# Editing a minibinder against a Sphingomonas S4 domain protein

Our target is an RNA-binding S4 domain-containing protein from Sphingomonas.

Here is its sequence: MATEAGGPAGGAGPSQRLDRFLWFVRLVKTRSLAQTIAEAGRLRIDGRVVDRAHAPVRPGNVLTFALDGRVRVIRVEALPARRGPALEARKCYADLSPPPLKTTCSNGEDVDAPGREP

The site is rich in arginine, with Arg20 and Arg31 on helices and Arg17, Arg26, Arg82 and Arg83 in loops. Among them lie aromatic Trp23 and Phe24 and acidic Asp19 and Glu39.

We start from this 70-residue minibinder: PFRFFLKLRRGEASSEREFDRVFDEMWDYADRTIDELRRSGRASPEEIREIDEEFDRELEEFIREWDRAQ

This is the structural model for those sequences.
Amino acid sequence: MATEAGGPAGGAGPSQRLDRFLWFVRLVKTRSLAQTIAEAGRLRIDGRVVDRAHAPVRPGNVLTFALDGRVRVIRVEALPARRGPALEARKCYADLSPPPLKTTCSNGEDVDAPGREP
Amino acid sequence: PFRFFLKLRRGEASSEREFDRVFDEMWDYADRTIDELRRSGRASPEEIREIDEEFDRELEEFIREWDRAQ
């Protein structure tokens, strides 16, 4: 009996191509880089590796990928209709990437606020 | 050459559906062009990056002009 599989078929609803999402929200600077990341087999959506630029992305998905030698982890909050200003792009995802340099909380009170343990 | 194609497409967008269609065509055209440049080996990585940046700039301008017209 599958007791923990409560609703894994949530594939219905609006989605957006992975390569477009990455470019629209300014996580990558070029379309070509977006396609390279999506097709290289090094990006995960909710823990599943994808290798197609047209892979569907939906709100609630967590994307994990490497860019510029760093691991990026983001959760999709919304699907933008087009590439907009940076402020609007920031609202479409939550950045969950680990902050490697801001682990010290000596005097940064107005900065990123989370002066906690890494 | 790329600007001529993109400018022609911008002149045809009169509704959100047409805007989306033209945007998709511009994106797909850029993808095919970059793929062919890479495959042919005739263009250096720096030249390909410059062309890719030009495509990105034209797409951003297309979006900006559409937003102004609304």
């Amino acid at each position: 009996m599958a007791t923990e599989a409560g609703g894994p078929a949530g594939g219905a609803g609006p989605s957006q191509r992975l390569d477009r999402f990455l470019w629209f929200v300014r996580l990558v600077k070029t379309r070509s880089l977006a396609q390279t990341i999506a097709e290289a087999g090094r990006l995960r959506i909710d823990g599943r590796v994808v290798d197609r630029a047209h892979a569907p992305v939906r709100p609630g998905n967590v994307l994990t990928f490497a860019l510029d030698g760093r691991v990026r982890v983001i959760r999709v909050e919304a699907l933008p209709a087009r590439r907009g200003p940076a402020l609007e792009a920031r609202k479409c995802y939550a950045d969950l990437s680990p902050p490697p340099l801001k682990t010290t909380c000596s005097n940064g009170e107005d900065v990123d606020a989370p002066g906690r343990e890494p | 050459p790329f600007r001529f194609f993109l400018k022609l497409r911008r002149g045809e967008a009169s509704s959100e559906r047409e805007f989306d269609r033209v945007f998709d065509e511009m994106w797909d055209y850029a993808d095919r062009t970059i793929d062919e440049l890479r495959r042919s080996g005739r263009a250096s990585p720096e030249e390909i990056r410059e062309i890719d940046e030009e495509f990105d700039r034209e797409l951003e301008e297309f979006i900006r002009e559409w937003d102004r017209a609304q």

Its second and third helices face the target. We compare each design with the best so far, which we call the reference. Every complex is modeled, and every binding outcome is a prediction from those models rather than a measurement.

## Leucine in place of Phe23, aspartate in place of Ala30

Leucine in place of Phe23, with aspartate in place of Ala30, ranks worse. On the binder's second helix, Phe23 rests against target Trp23 and Phe24, while Ala30 grazes target Arg31. The edited binder cannot be placed reliably, so lost aromatic packing is only a possible cause.

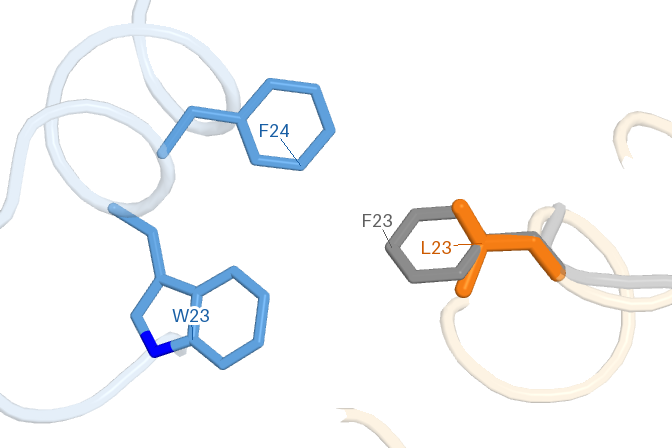
Leucine (orange, new) in place of Phe23 (gray, old), overlaid on the earlier pose, with target Trp23 and Phe24 (blue). Each close-up shows one of several predicted models, with close polar atoms joined by dashes; the text follows the consensus of the predictions, so the two can differ.

## Methionine in place of Trp27

Methionine in place of Trp27 is predicted to diminish binding. This second-helix tryptophan nestles against target Asp19, Arg20, Trp23 and Arg31. With methionine, no dependable complex emerges, suggesting that a flexible chain replaces the broad ring poorly.

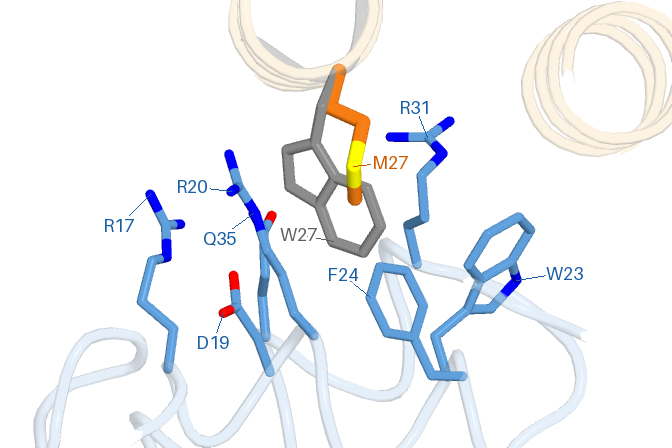
Methionine in place of Trp27, overlaid on the earlier pose, near target Asp19, Arg20, Trp23 and Arg31.

## Glutamate in place of Phe4, lysine in place of Asp35

Glutamate in place of Phe4 and lysine in place of Asp35 bring a predicted gain. Position 4, on the first helix, holds no lasting target contact either way. Position 35 goes from unengaged to forming a salt bridge with target Glu39.

Elsewhere, binder Glu16 pairs with target Arg82, and binder Asp31 trades its bridge to target Arg31 for packing on target Gln35. The charge reversal at 35 plausibly helps, though neither edit is isolated. Both enter the reference.

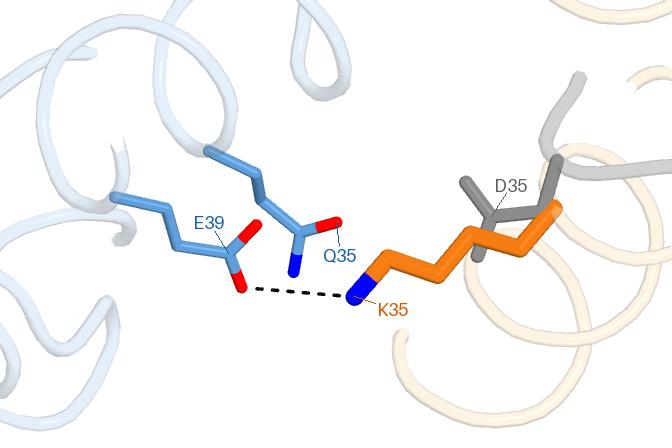
Lysine in place of Asp35, with target Gln35 and Glu39.

## Isoleucine in place of Glu16, asparagine in place of Ala30

With isoleucine in place of Glu16 and asparagine in place of Ala30, the design ranks far worse. Isoleucine cannot keep the salt bridge to target Arg82, and asparagine adds bulk beside target Arg31. Either could matter, but the new pose is too uncertain to tell.

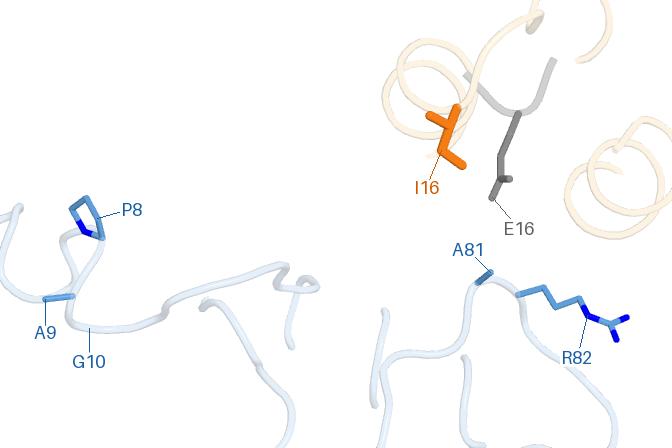
Isoleucine in place of Glu16, with target Ala81 and Arg82.

## Methionine in place of Ile34, isoleucine in place of Leu59

Methionine in place of Ile34, plus isoleucine in place of Leu59, gives a predicted loss. Position 34 shifts from brushing target Ser32 to brushing Arg31. On the third helix, position 59 still packs against target Trp23, a contact that binder Ile63 gains and binder Asp56 loses. These small shifts do not clearly explain the result.

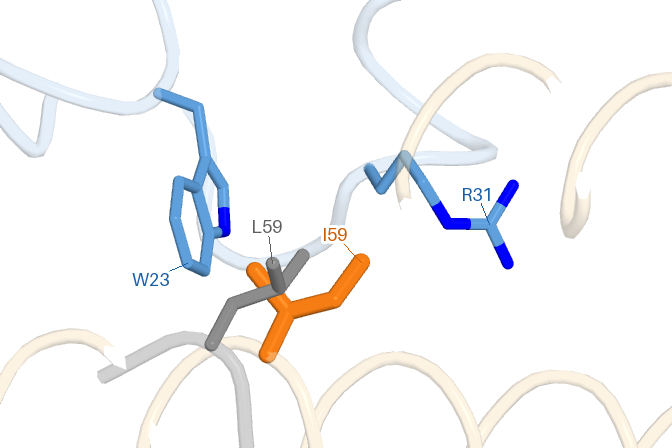
Isoleucine in place of Leu59, with target Trp23 and Arg31.

## Serine in place of Lys35, valine in place of Glu60

Serine in place of Lys35 and valine in place of Glu60 are together predicted to diminish binding. Serine gives up the bridge to target Glu39, while valine stays against target Trp23 but loses Arg83. At target Arg82, binder Asp67 adds packing and binder Glu16 lets go. The missing charge pairs probably account for the loss.

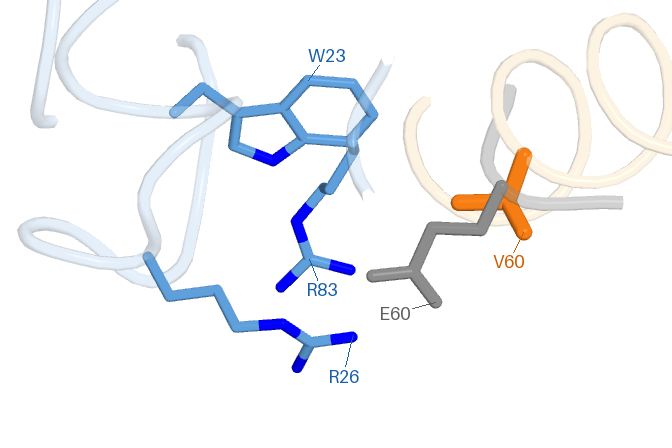
Valine in place of Glu60, with target Trp23, Arg26 and Arg83.

## Tryptophan in place of Asp52, histidine in place of Asp56

Tryptophan in place of Asp52, alongside histidine in place of Asp56, brings a large predicted loss. Both third-helix aspartates form salt bridges with target Arg31. Asp52 also hydrogen-bonds to target Ser32, and Asp56 to the Arg31 backbone. The new design finds no convincing position, presumably because bulky rings cannot reproduce this acidic network.

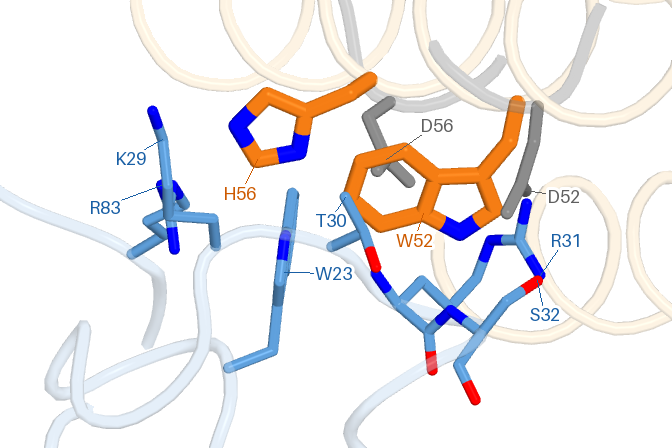
Tryptophan in place of Asp52 and histidine in place of Asp56, overlaid on the earlier pose, near target Thr30, Arg31 and Ser32.

## Glutamate in place of Asp52

Glutamate in place of Asp52 ranks far worse. The charge is unchanged and the chain just one carbon longer, yet the binder's placement becomes unreliable. Engaging target Arg31 and Ser32 together seems to require aspartate's shorter reach.

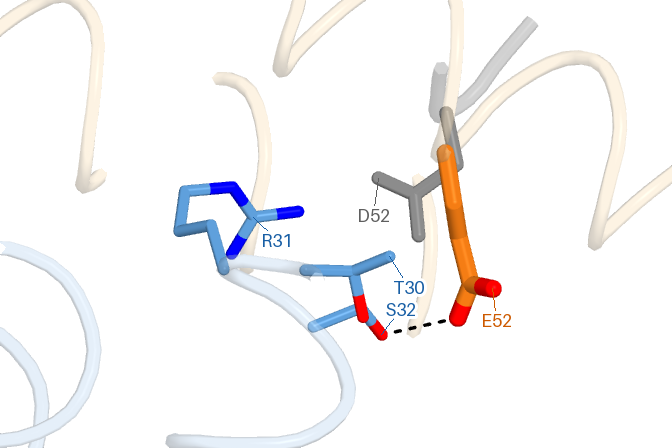
Glutamate in place of Asp52, with target Thr30, Arg31 and Ser32.

## Aspartate in place of Glu60

Aspartate in place of Glu60 leaves predicted binding about the same. The shorter acid stops packing against target Trp23 and Arg83 but keeps the Arg83 salt bridge, so charge may matter more than length here. The reference retains glutamate.

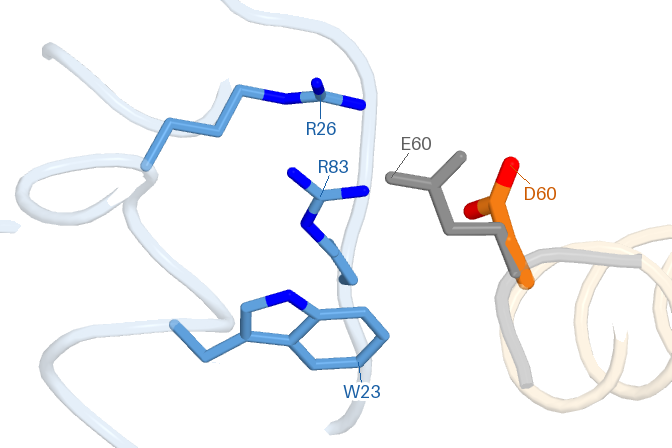
Aspartate in place of Glu60, with target Trp23, Arg26 and Arg83.

## Glutamine in place of Asp20, histidine in place of Phe55

Glutamine in place of Asp20 and histidine in place of Phe55 are predicted to boost binding greatly. Where binder Asp20 has no stable partner, glutamine hydrogen-bonds to the backbone of target Ala81. Position 55 only skims target Arg31 before and after, and binder Phe23 loses its packing against target Arg20.

An amide can donate a hydrogen bond where a carboxylate cannot, which may help, but we cannot separate the two edits. This design becomes the reference.

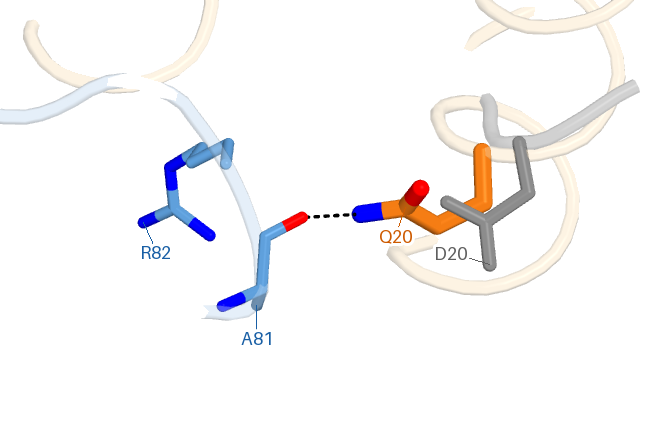
Glutamine in place of Asp20, with target Ala81 and Arg82.

## Methionine in place of Trp27

On this reference, methionine in place of Trp27 ranks far worse. It still lies against target Asp19, Arg20 and Arg31, but lacks tryptophan's contact with target Trp23 and its hydrogen bond to Asp19. Binder Leu59 picks up Trp23, while binder Phe19 and Trp66 leave target Arg82 and binder Asp56 stops packing on Arg31. The ring may therefore help seat the wider interface.

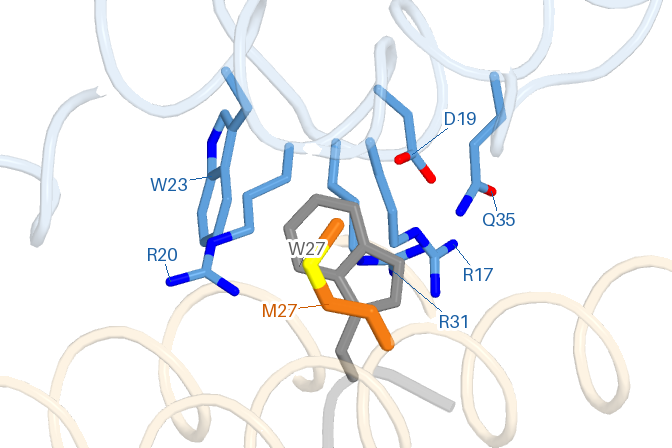
Methionine in place of Trp27, with target Asp19, Arg20, Trp23 and Arg31.

## Aspartate in place of Glu60

On the same reference, aspartate in place of Glu60 ranks better. The bridge to target Arg83 survives, while both position 60 and binder Phe23 lose their packing against target Trp23. The contacts do not explain the gain, but notice that an edit's predicted effect can depend on the surrounding sequence. We carry Asp60 forward.

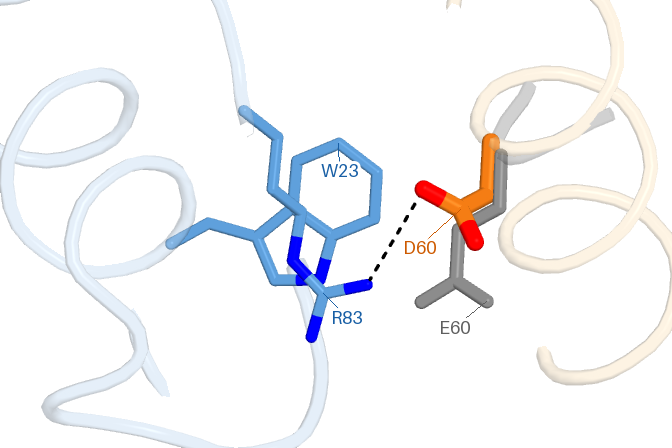
Aspartate in place of Glu60, with target Trp23 and Arg83.

## Asparagine in place of Trp27, glutamate in place of Arg64

Asparagine in place of Trp27, with glutamate in place of Arg64, produces a large predicted loss. Binder Arg64 sits near target Arg26, so an acid could in principle relieve repulsion. Losing the tryptophan's packing and hydrogen bond probably outweighs any such benefit, though there is no trustworthy pose to inspect.

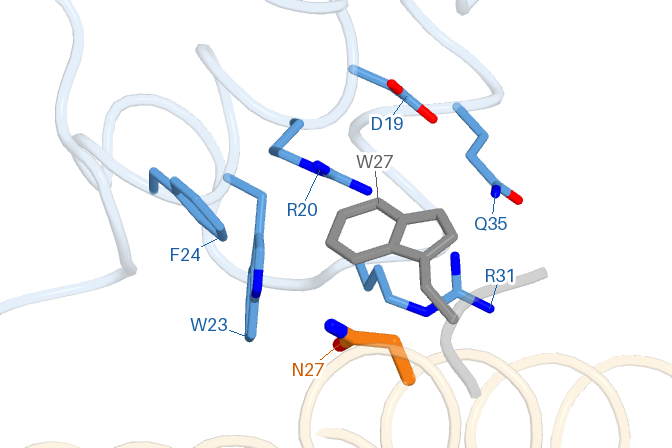
Asparagine in place of Trp27, with target Asp19, Arg20, Trp23 and Arg31.

## Valine in place of Ala30, methionine in place of Arg38

Valine in place of Ala30 and methionine in place of Arg38 are predicted to diminish binding sharply. Valine makes fuller contact with target Arg31, and position 38 loses its light touch on target Ser32. Binder Phe23 regains target Trp23, but binder Asp28 loses its bridges to target Arg17 and Arg20. Perhaps the added bulk nudges the second helix out of position.

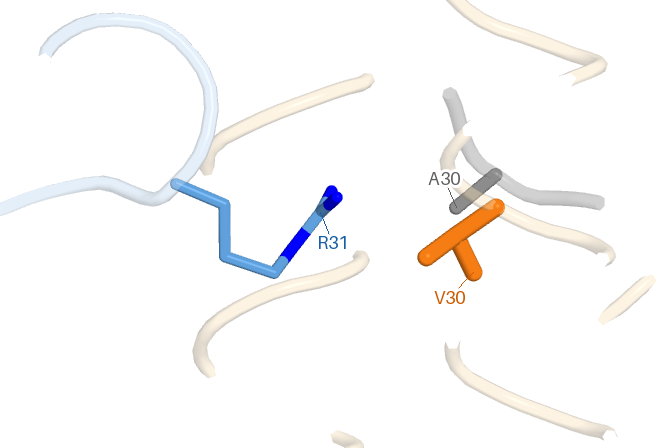
Valine in place of Ala30, with target Arg31.

## Phenylalanine in place of Trp27

With phenylalanine in place of Trp27, the design ranks far worse. The smaller ring meets the same target residues but has no NH to donate to target Asp19. Taken with the other replacements, this suggests that both the indole's size and its hydrogen bond matter.

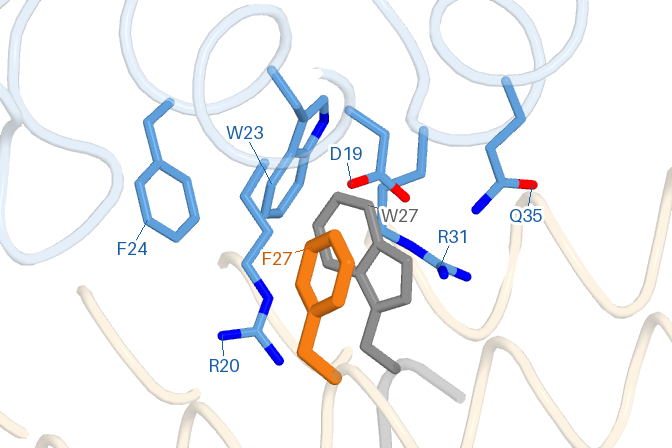
Phenylalanine in place of Trp27, with target Asp19, Arg20, Trp23 and Arg31.

## Glutamate in place of Gln20 and of Asp67

Glutamate in place of both Gln20 and Asp67 gives a large predicted loss. Binder Gln20 only grazes target Ala81 in this reference, and glutamate there has no steady partner. Position 67 keeps its packing and salt bridge with target Arg82, but binder Glu16 and Phe19 lose that arginine, and binder Asp28 loses target Arg20. The cost may thus be indirect, and either edit could be responsible.

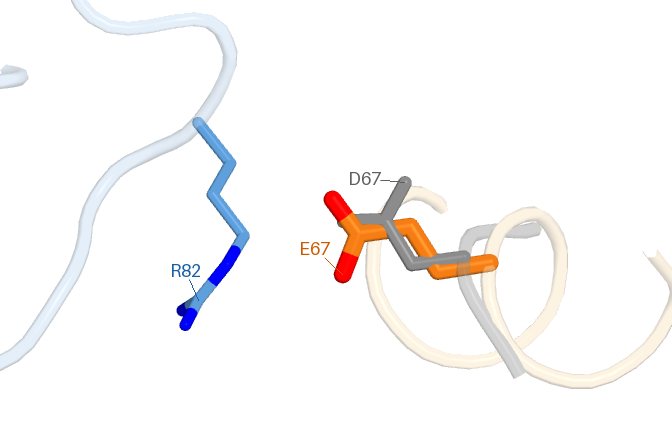
Glutamate in place of Asp67 beside target Arg82, with the old binder overlaid on the new pose.

## What this target wants from a binder

The best design carries glutamate in place of Phe4, glutamine in place of Asp20, lysine in place of Asp35, histidine in place of Phe55 and aspartate in place of Glu60. It ranks far better than the start, and its interface is confidently modeled.

Here is its sequence: PFREFLKLRRGEASSEREFQRVFDEMWDYADRTIKELRRSGRASPEEIREIDEEHDRELDEFIREWDRAQ

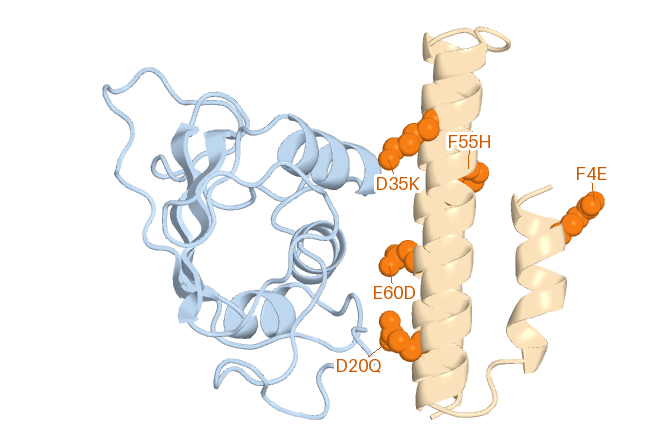
The final complex, with the target pale blue, the binder pale orange and side chains that differ from the start as orange spheres.

The predictions favor tryptophan at binder position 27, lying among target Arg20, Trp23 and Arg31 and hydrogen-bonding to Asp19. Further packing comes from binder Phe23 on target Phe24, binder Leu59 on Arg31, and binder Phe19, Ile63 and Trp66 on target Arg82.

Around that core, they favor acids facing the target's arginines: binder Asp24 and Asp28 at Arg20, Asp52 and Asp56 at Arg31, Asp60 at Arg83, and Glu16 and Asp67 at Arg82. They also favor binder Lys35 opposite target Glu39, and binder Gln20 with His55, although that evidence comes from paired edits.

For predicted binding, the clearest things to avoid are replacing binder Trp27, even with phenylalanine, and lengthening Asp52. Position 30 is probably best kept small, since every larger residue tried there ranks worse, though always alongside another edit.